# Reshaping a minibinder's interface with DinB

A tryptophan sits among aliphatic side chains and histidines at one site on the damage-inducible protein DinB from Bacillales. That site was the target for a helical minibinder of 67 residues.

Target sequence: MKHEALRLYEYHVWANEKVFKRLQEVPEGVSEQEVPSVFPTITQTLAHILKTDYVWLLAMKGDSYEEVGPKVGVLLQELKGKNVHELRKLFAESAQQFRDFFGQISMEDTAPYTHPALGTVHARYADIVQHVANHGTYHRGNISAMLRQMGHAGASSDYIFYLFETSAVEQ

Starting binder: MSRLEKIFEKIKSKMSKKIRKEFEKYIKERGIKDVNDKLKAMAEFIEEDADGDPKALSLLYLLAFVV

Predicted starting complex, target first:
């Protein structure tokens, strides 16, 4: 039996894959083209999603913000100069790390998350997973808008399409 | 001071003096005045110019709450 947070995380993985597949269909160079947005390029937006997913994975594992910095630094060095194909592989590696972690925890268990400006919140791992998926959706929306500005359709990554592709279809 | 402005100032205060001066120049040159845009600019600045500084990189955790 599958917790709803696990399903939501798998949606996040599926939605990222839809973006990568769409980027393989558009002309080479589109992912590096600068447009006015939250981040200047699609590649930078993807790197931000991956890095932020990793930050939350580390936070769920109990790292403080000070402990996260050096580990994120290693990831950011690895991300430099990566093309869309290479980034897709790094996203797959990240997904495996999340799945390995999910095998070690209960989604309903809580952990503390401390921010010097916001204080400490106790949240379920399920709540953090929901944030990871929602944050990914926000930035995937930015990618769709960037593609549209460049004259290309965005990926078809709405949650309802995920349900239709992964659920048993009945009459 | 707004709640987001307090968060921004708190995160900025954790930068080294050198990095803070560079960041303030970065946002001034770009005409960035709105605090929502300043927070996003801070994330971009750190992600692109981290130089392996662990204190700057640790701020990405703090920014993950708002970016």
């Amino acid at each position: 039996m599958k917790h709803e947070a696990l399903r939501l995380y798998e949606y996040h993985v599926w939605a990222n894959e839809k973006v990568f597949k769409r980027l393989q269909e558009v002309p080479e160079g589109v992912s590096e083209q600068e447009v006015p947005s939250v981040f200047p390029t699609i590649t930078q937006t993807l790197a931000h999603i991956l890095k932020t997913d990793y930050v939350w994975l580390l936070a769920m594992k109990g790292d403080s913000y000070e402990e996260v910095g050096p580990k994120v630094g290693v990831l950011l060095q690895e991300l430099k100069g990566k093309n869309v194909h290479e980034l897709r592989k790094l996203f797959a590696e990240s997904a495996q790390q999340f799945r390995d972690f999910f095998g070690q925890i209960s989604m309903e268990d809580t952990a503390p998350y401390t921010h010097p400006a916001l204080g400490t919140v106790h949240a379920r791992y399920a709540d953090i997973v929901q944030h990871v998926a929602n944050h990914g959706t926000y930035h995937r929306g930015n990618i769709s808008a960037m593609l549209r500005q460049m004259g290309h359709a965005g990926a078809s990554s709405d949650y309802i399409f995920y349900l239709f592709e992964t659920s048993a279809v009945e009459q | 001071m707004s709640r987001l402005e307090k968060i921004f100032e708190k995160i900025k205060s954790k930068m080294s003096k050198k990095i803070r001066k560079e960041f303030e120049k970065y946002i001034k040159e770009r005409g960035i005045k709105d605090v929502n845009d300043k927070l996003k600019a801070m994330a971009e600045f750190i992600e692109e110019d981290a130089d392996g500084d662990p204190k700057a990189l640790s701020l990405l955790y703090l920014l993950a709450f708002v970016v």

All structures and binding changes described here were computed, and none was measured. Each mutant was made from the working design, the best one so far, and compared with it.

At the start, the binder's fourth helix lay against target residues including Trp56, Tyr65 and His115. Its first helix met the target from Pro116 to Leu118, while its third reached the target's Val38, Phe39, His48 and Lys51.

## 1. A64M

When the binder took on A64M, the predicted result was a large loss of binding. Ala64, in the fourth helix, had rested against target Trp56, and with methionine there the complex could not be modelled reliably. The longer side chain probably needed more room than this spot offered, and alanine stayed.

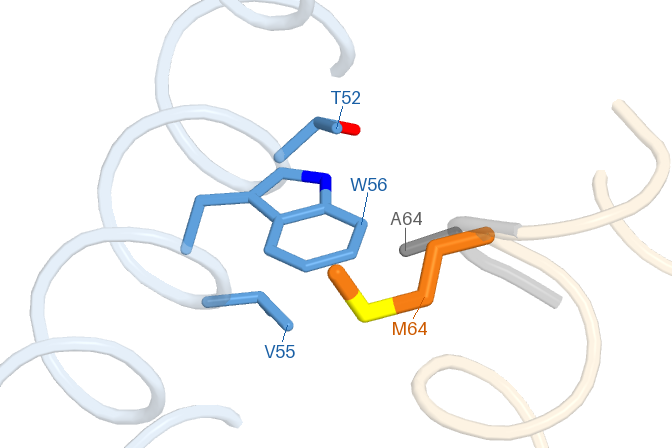
A64M is shown beside target Thr52, Val55 and Trp56, with the old side chain gray, the new one orange and target residues blue. Each close-up shows one of several predicted models, with close polar atoms joined by dashes; the text goes by what most predictions agree on, which may be fewer bonds.

## 2. F65M

For F65M, the computed verdict on binding was unfavorable. The binder's Phe65, also in the fourth helix, had touched target Trp56, His115 and Leu118, but the mutant had no dependable bound position. A flexible methionine may be a poor substitute for a flat ring between aromatic neighbors. Phenylalanine was retained.

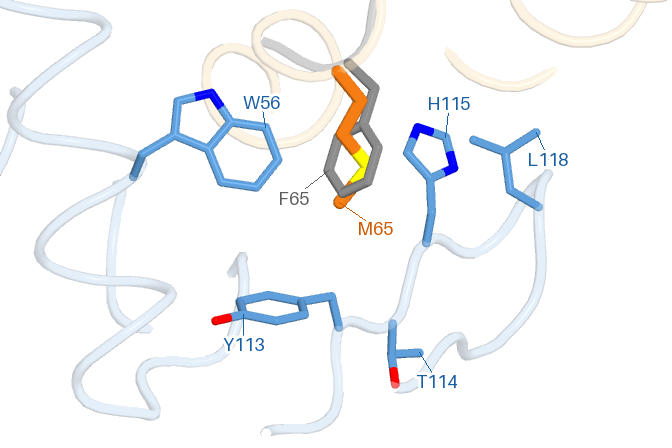
F65M is shown with target Trp56, His115 and Leu118.

## 3. I7V

Binding was modelled for I7V, which helped. In the first helix, valine kept isoleucine's contacts with target Ala117 and Leu118, and the binder's Arg3 now reached Leu118 too. Removing one carbon may have let the helix settle more comfortably against this patch. The mutant became the working design.

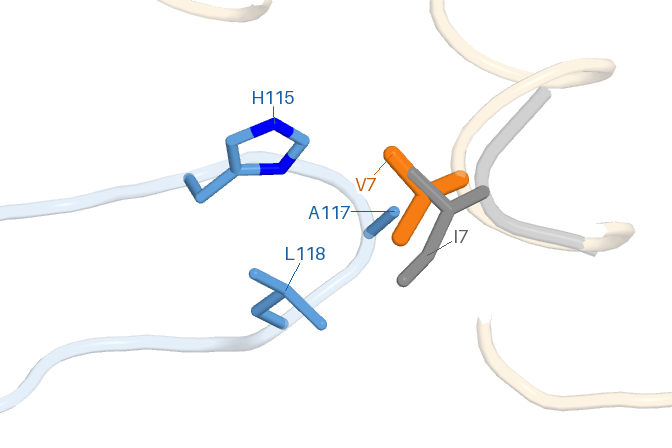
I7V is shown with target His115, Ala117 and Leu118.

## 4. Y61V

Incorporating Y61V sharply reduced predicted affinity. From the fourth helix, Tyr61 had spanned target Val55, Ala59, Tyr65 and Val68, whereas the mutant gave no trustworthy complex. Valine is hydrophobic, but it was probably too short to cover that surface, and its branched shape is less suited to a helix. The mutation was dropped.

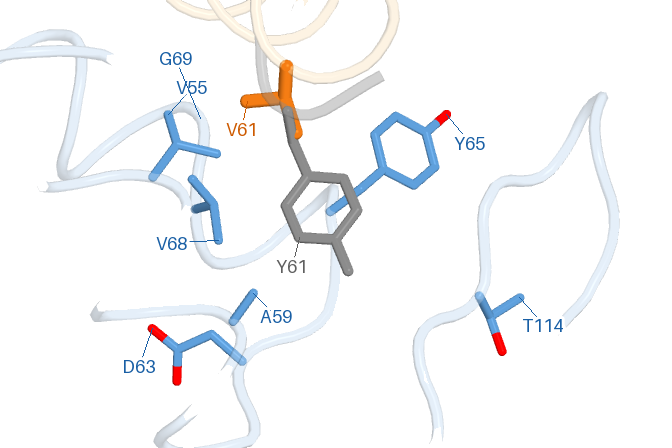
Y61V is shown with target Val55, Ala59, Tyr65 and Val68.

## 5. L62F

With L62F in the binder, the expected result was a large loss of binding. Leu62, in the fourth helix, had nestled against target Tyr65, His115 and Pro116 and made a backbone hydrogen bond to His115. The mutant could not be placed with confidence, leaving no new contacts to explain the loss. The working design was unchanged.

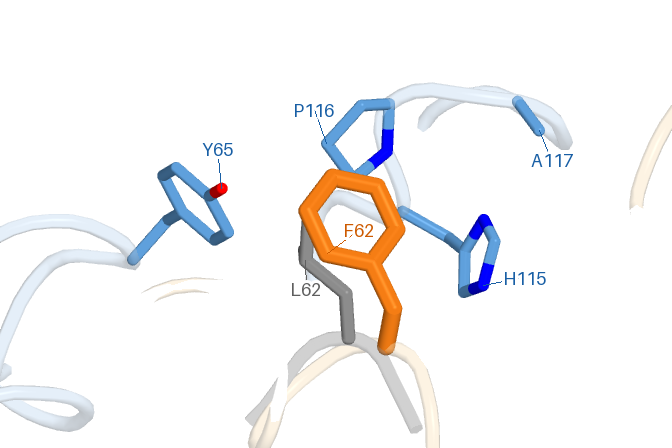
L62F is shown with target Tyr65, His115 and Pro116.

## 6. L57Q

On L57Q, the predicted binding verdict was unfavorable. Leu57, early in the fourth helix, had covered target Gly69, while glutamine lay against Gly73. New contacts formed with target Val72 and Leu76, but binder Ser58 let go of target Tyr65, and binder Arg3 left target Leu118. Glycines leave a shallow surface on a helix, which a nonpolar side chain may cover better. Leucine stayed.

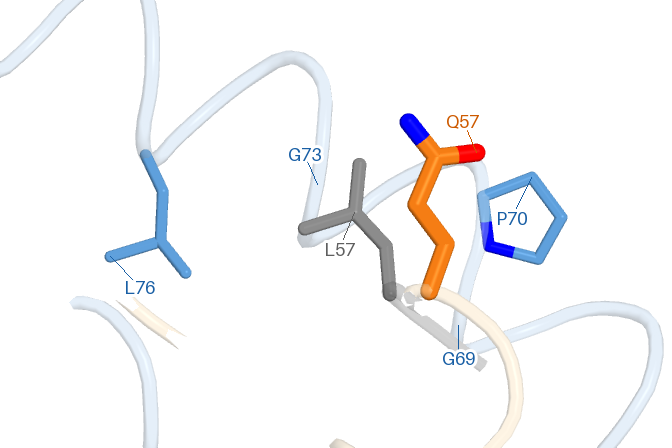
L57Q is shown with target Gly69, Gly73 and Leu76.

## 7. A43N

Binding was computed for A43N, which improved it. Ala43, in the third helix, had made no lasting contact, but asparagine formed a hydrogen bond with target Lys51. An amide oxygen is a natural acceptor for lysine's amino group.

That gain apparently outweighed the loss of binder Glu47's hydrogen bond to target His48, along with the packing of binder Glu44 and Leu60 against target Pro40 and Lys51, respectively. A43N joined I7V in the working design.

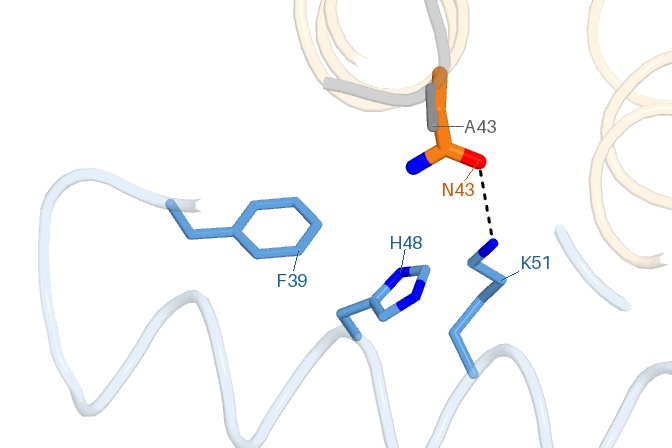
A43N is shown with target Phe39, His48 and Lys51.

## 8. E47T/L59Y

Introducing E47T/L59Y greatly lowered modelled affinity. Glu47, in the third helix, had formed a salt bridge with target Lys51 and touched Leu76, while the short, neutral threonine only grazed them. Position 59, in the fourth helix, had no consistent target contact before or after. The lost charge pair was a plausible cause, although neither mutation was tested alone. Both were discarded.

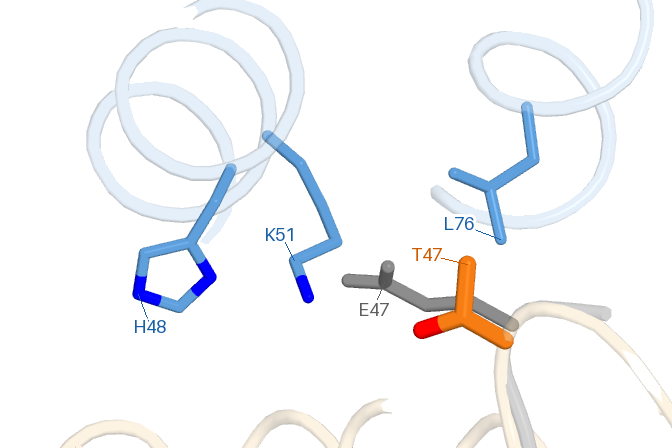
E47T is shown with target His48, Lys51 and Leu76.

## 9. L60M

When the binder took on L60M, the computed result was weaker binding. Leu60, in the fourth helix, had only brushed target Lys51, Val72 and Leu76. Methionine pressed against the first two, and binder Lys14 gained a hydrogen bond to target Tyr65. These added contacts did not explain the decline, and leucine was kept.

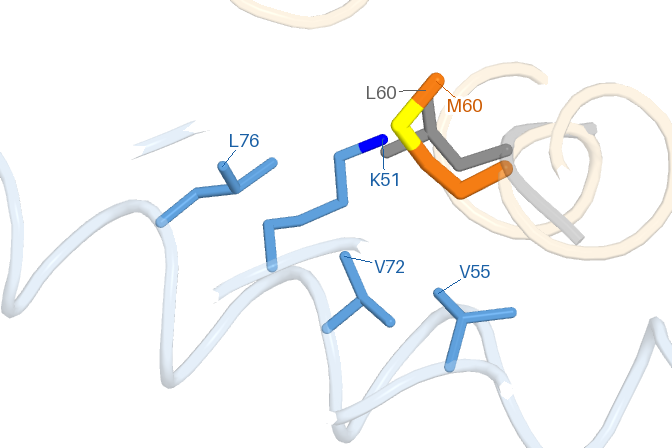
L60M is shown with target Lys51, Val72 and Leu76.

## 10. S58L

For S58L, the modelled verdict on binding was strongly unfavorable. Ser58, in the fourth helix, had touched target Tyr65 and hydrogen-bonded to its backbone. Leucine contacted target Tyr65 and Glu66 but had no hydroxyl for that bond, and binder Tyr61 lost touch with target Ala59. Extra bulk seemed a poor trade for a well-placed polar group, so serine remained.

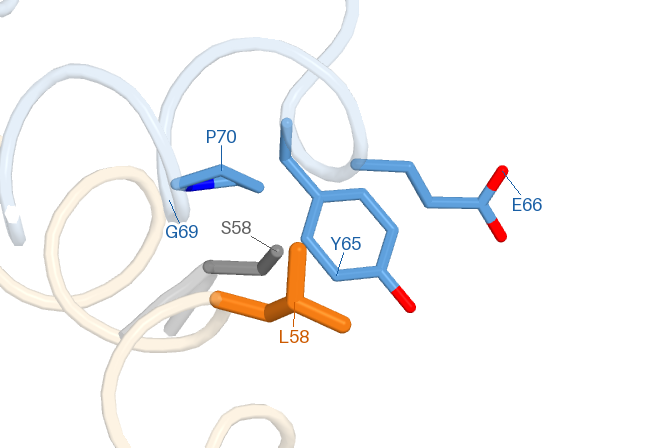
S58L is shown with target Tyr65, Glu66 and Gly69.

## 11. A64M

Binding was predicted for A64M again, now alongside I7V/A43N, and the mutation hurt it. This time a complex could be modelled, with methionine touching target Val55 as well as alanine's partner, Trp56. Farther along the helix, binder Leu57 lost contact with target Gly73, suggesting that the bulk disturbed how the helix sat. The mutant was set aside.

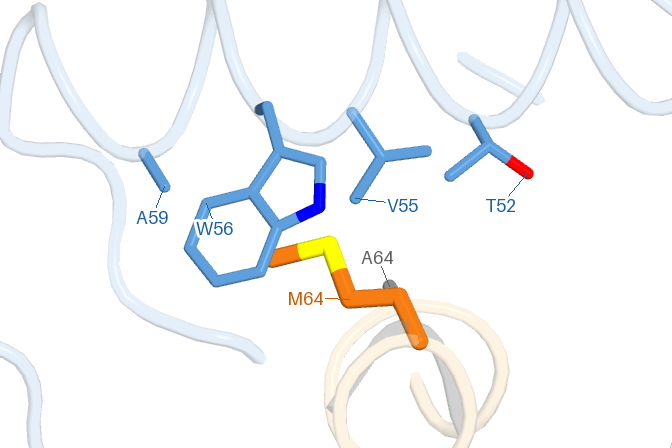
A64M is shown with target Val55, Trp56 and Ala59.

## 12. L62F

Incorporating L62F into the I7V/A43N design boosted predicted affinity. Phenylalanine preserved leucine's contacts with target Tyr65, His115 and Pro116, including the backbone hydrogen bond, and its flat face may have suited these ring-bearing residues. Binder Val7 and Val67 gained contacts with target His115 and His48, respectively, while binder Tyr61 left target Val55 and binder Phe65 left target Leu118.

L62F was carried forward. Only A43N distinguished this design from mutant 5, so the value of the ring depended on a residue in another helix.

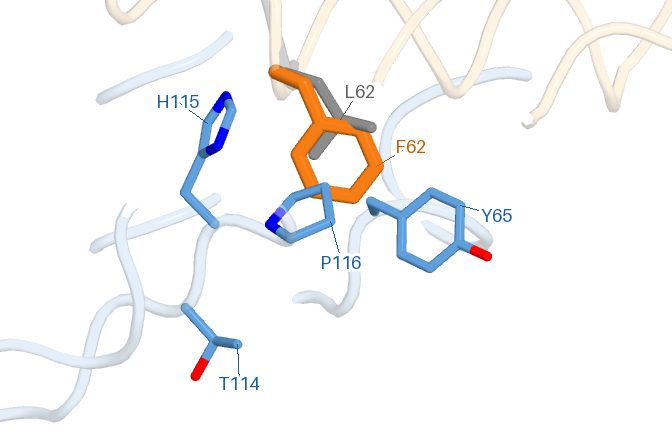
L62F is shown with target Tyr65, Thr114, His115 and Pro116.

## 13. E44D/A64S

With E44D/A64S added, the expected result was an improvement in binding. In the third helix, the shorter Asp44 largely withdrew from target Phe39, which binder Lys40 now touched. Ser64 kept the contacts that alanine had made with target Val55 and Trp56 in the working design. Drawing a carboxylate away from a nonpolar ring may have helped, and serine was apparently small enough to fit, but neither could be credited alone. Both were adopted.

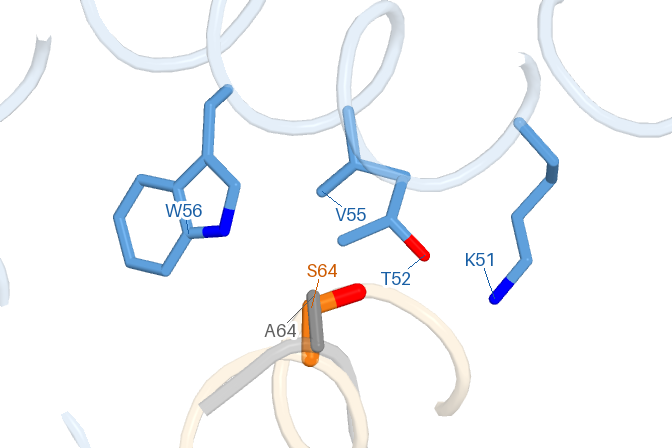
A64S is shown with target Thr52, Val55 and Trp56.

## 14. F62L

On the reversal F62L, the computed binding verdict was strongly unfavorable. Leucine kept the same target partners, and some packing returned elsewhere. However, binder Val7 lost target His115, binder Ser64 lost target Val55, and binder Val67 lost a backbone hydrogen bond to target His48. The ring seemed to influence the fit of the wider interface, and Phe62 stayed.

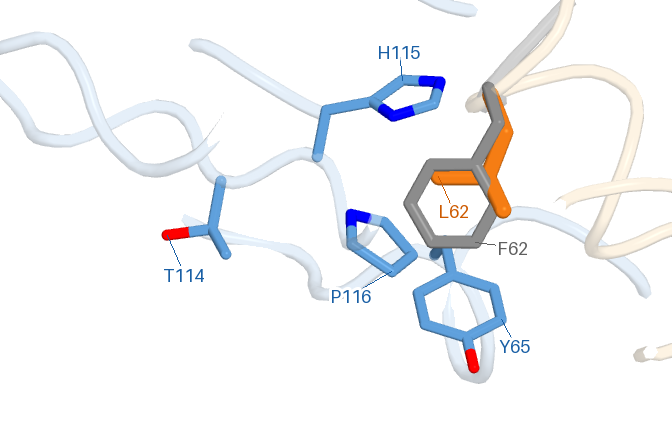
F62L is shown with target Tyr65, His115 and Pro116.

## 15. S64E

Binding was modelled for S64E, which hurt it badly. Where serine had touched target Val55 and Trp56, glutamate reached Thr52, Trp56 and His131, hydrogen-bonding to the latter two. Meanwhile, binder Asn43 lost its bond to target Lys51, and binder Phe65 and Val7 left target Trp56 and His115, respectively. As with methionine, size was a likely problem, perhaps compounded by burying a charge. Serine was retained.

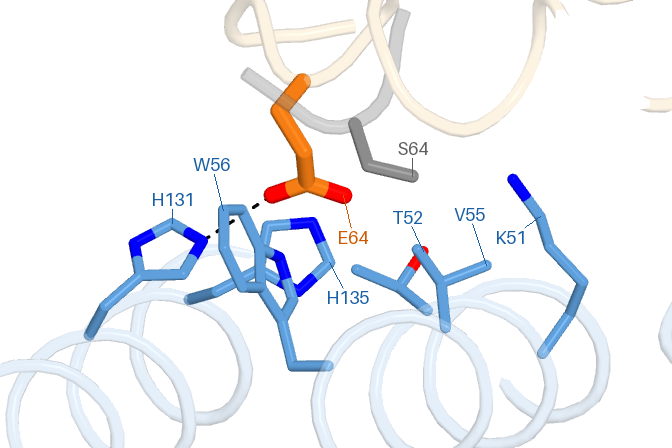
S64E is shown with target Thr52, Trp56 and His131.

## 16. K6R/F62R

Introducing K6R/F62R steeply reduced predicted affinity, and no reliable bound arrangement emerged. Lys6, in the first helix, had scarcely reached target Ala117, whereas Phe62 had sat against target Tyr65, His115 and Pro116. Putting a charge among those rings was the likelier cause, though the pair did not isolate it. Neither mutation was kept.

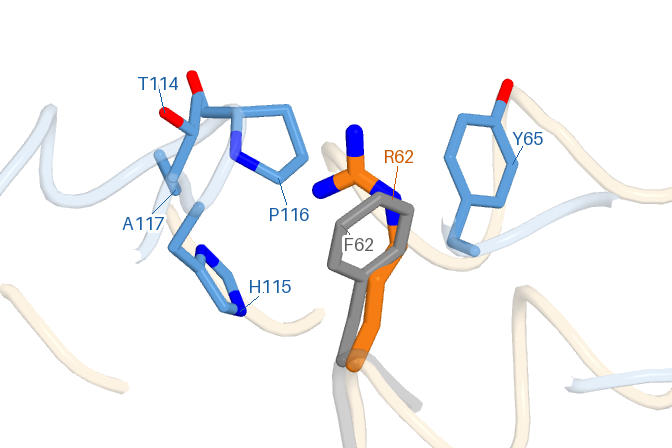
F62R is shown with target Tyr65, His115 and Pro116, with the mutant laid onto the earlier design's pose.

## 17. S58L

When the updated binder took on S58L, the predicted result was a loss of binding. Leucine again exchanged serine's hydrogen bond to the backbone of target Tyr65 for added packing against Glu66. Binder Tyr61 regained target Val55, but binder Val67 lost its backbone bond to target His48. Losses in two backgrounds supported a role for the hydroxyl, and Ser58 stayed.

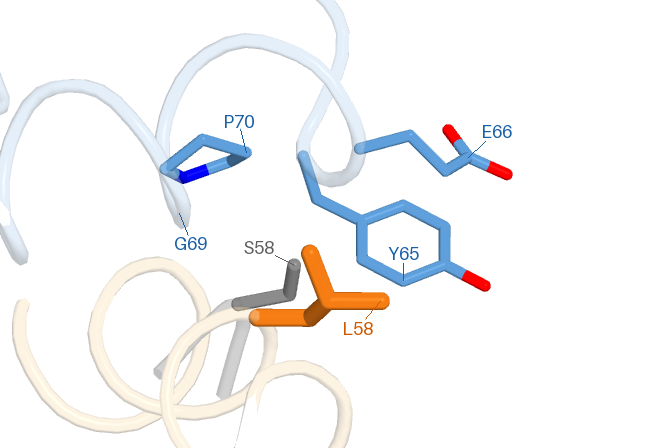
S58L is shown with target Tyr65, Glu66 and Pro70.

## The resulting design

The best design was mutant 13, which carried I7V/A43N/E44D/L62F/A64S. It was predicted to bind far better than the starting binder, and its interface was modelled with confidence.

Final binder: MSRLEKVFEKIKSKMSKKIRKEFEKYIKERGIKDVNDKLKAMNDFIEEDADGDPKALSLLYFLSFVV

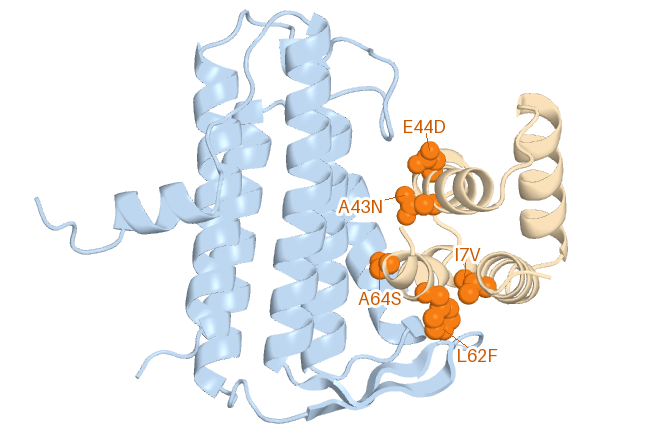
The whole final complex is shown with the target pale blue, the binder pale orange and the side chains that differ from the start as orange spheres.

## What this target wants from a binder

The predictions favored an interface carried by aromatic residues on the fourth helix. Binder Tyr61 covered target Ala59, Tyr65 and Val68, and binder Phe65 met target Trp56 and His115. Binder Phe62 fitted against target Tyr65, His115 and Pro116, although it beat leucine only in designs containing Asn43. Beside these rings, small residues were preferred: serine at 58 to bond with the target backbone, and alanine or serine at 64 against target Trp56.

Around that core, the models favored Asn43 and Glu47 as polar partners for target Lys51, a compact valine at 7 beside target Ala117 and Leu118, and leucines at 57 and 60. Binder Asp44 was supported only in combination with Ser64.

The predictions argued against long side chains at binder positions 58 and 64, removing the rings at 61 and 65, and a polar glutamine at 57. Paired mutations also cast doubt on adding a charge at 62 or removing the one at 47. Extra contacts alone were a poor guide, since several mutants gained them and were still predicted to bind less well.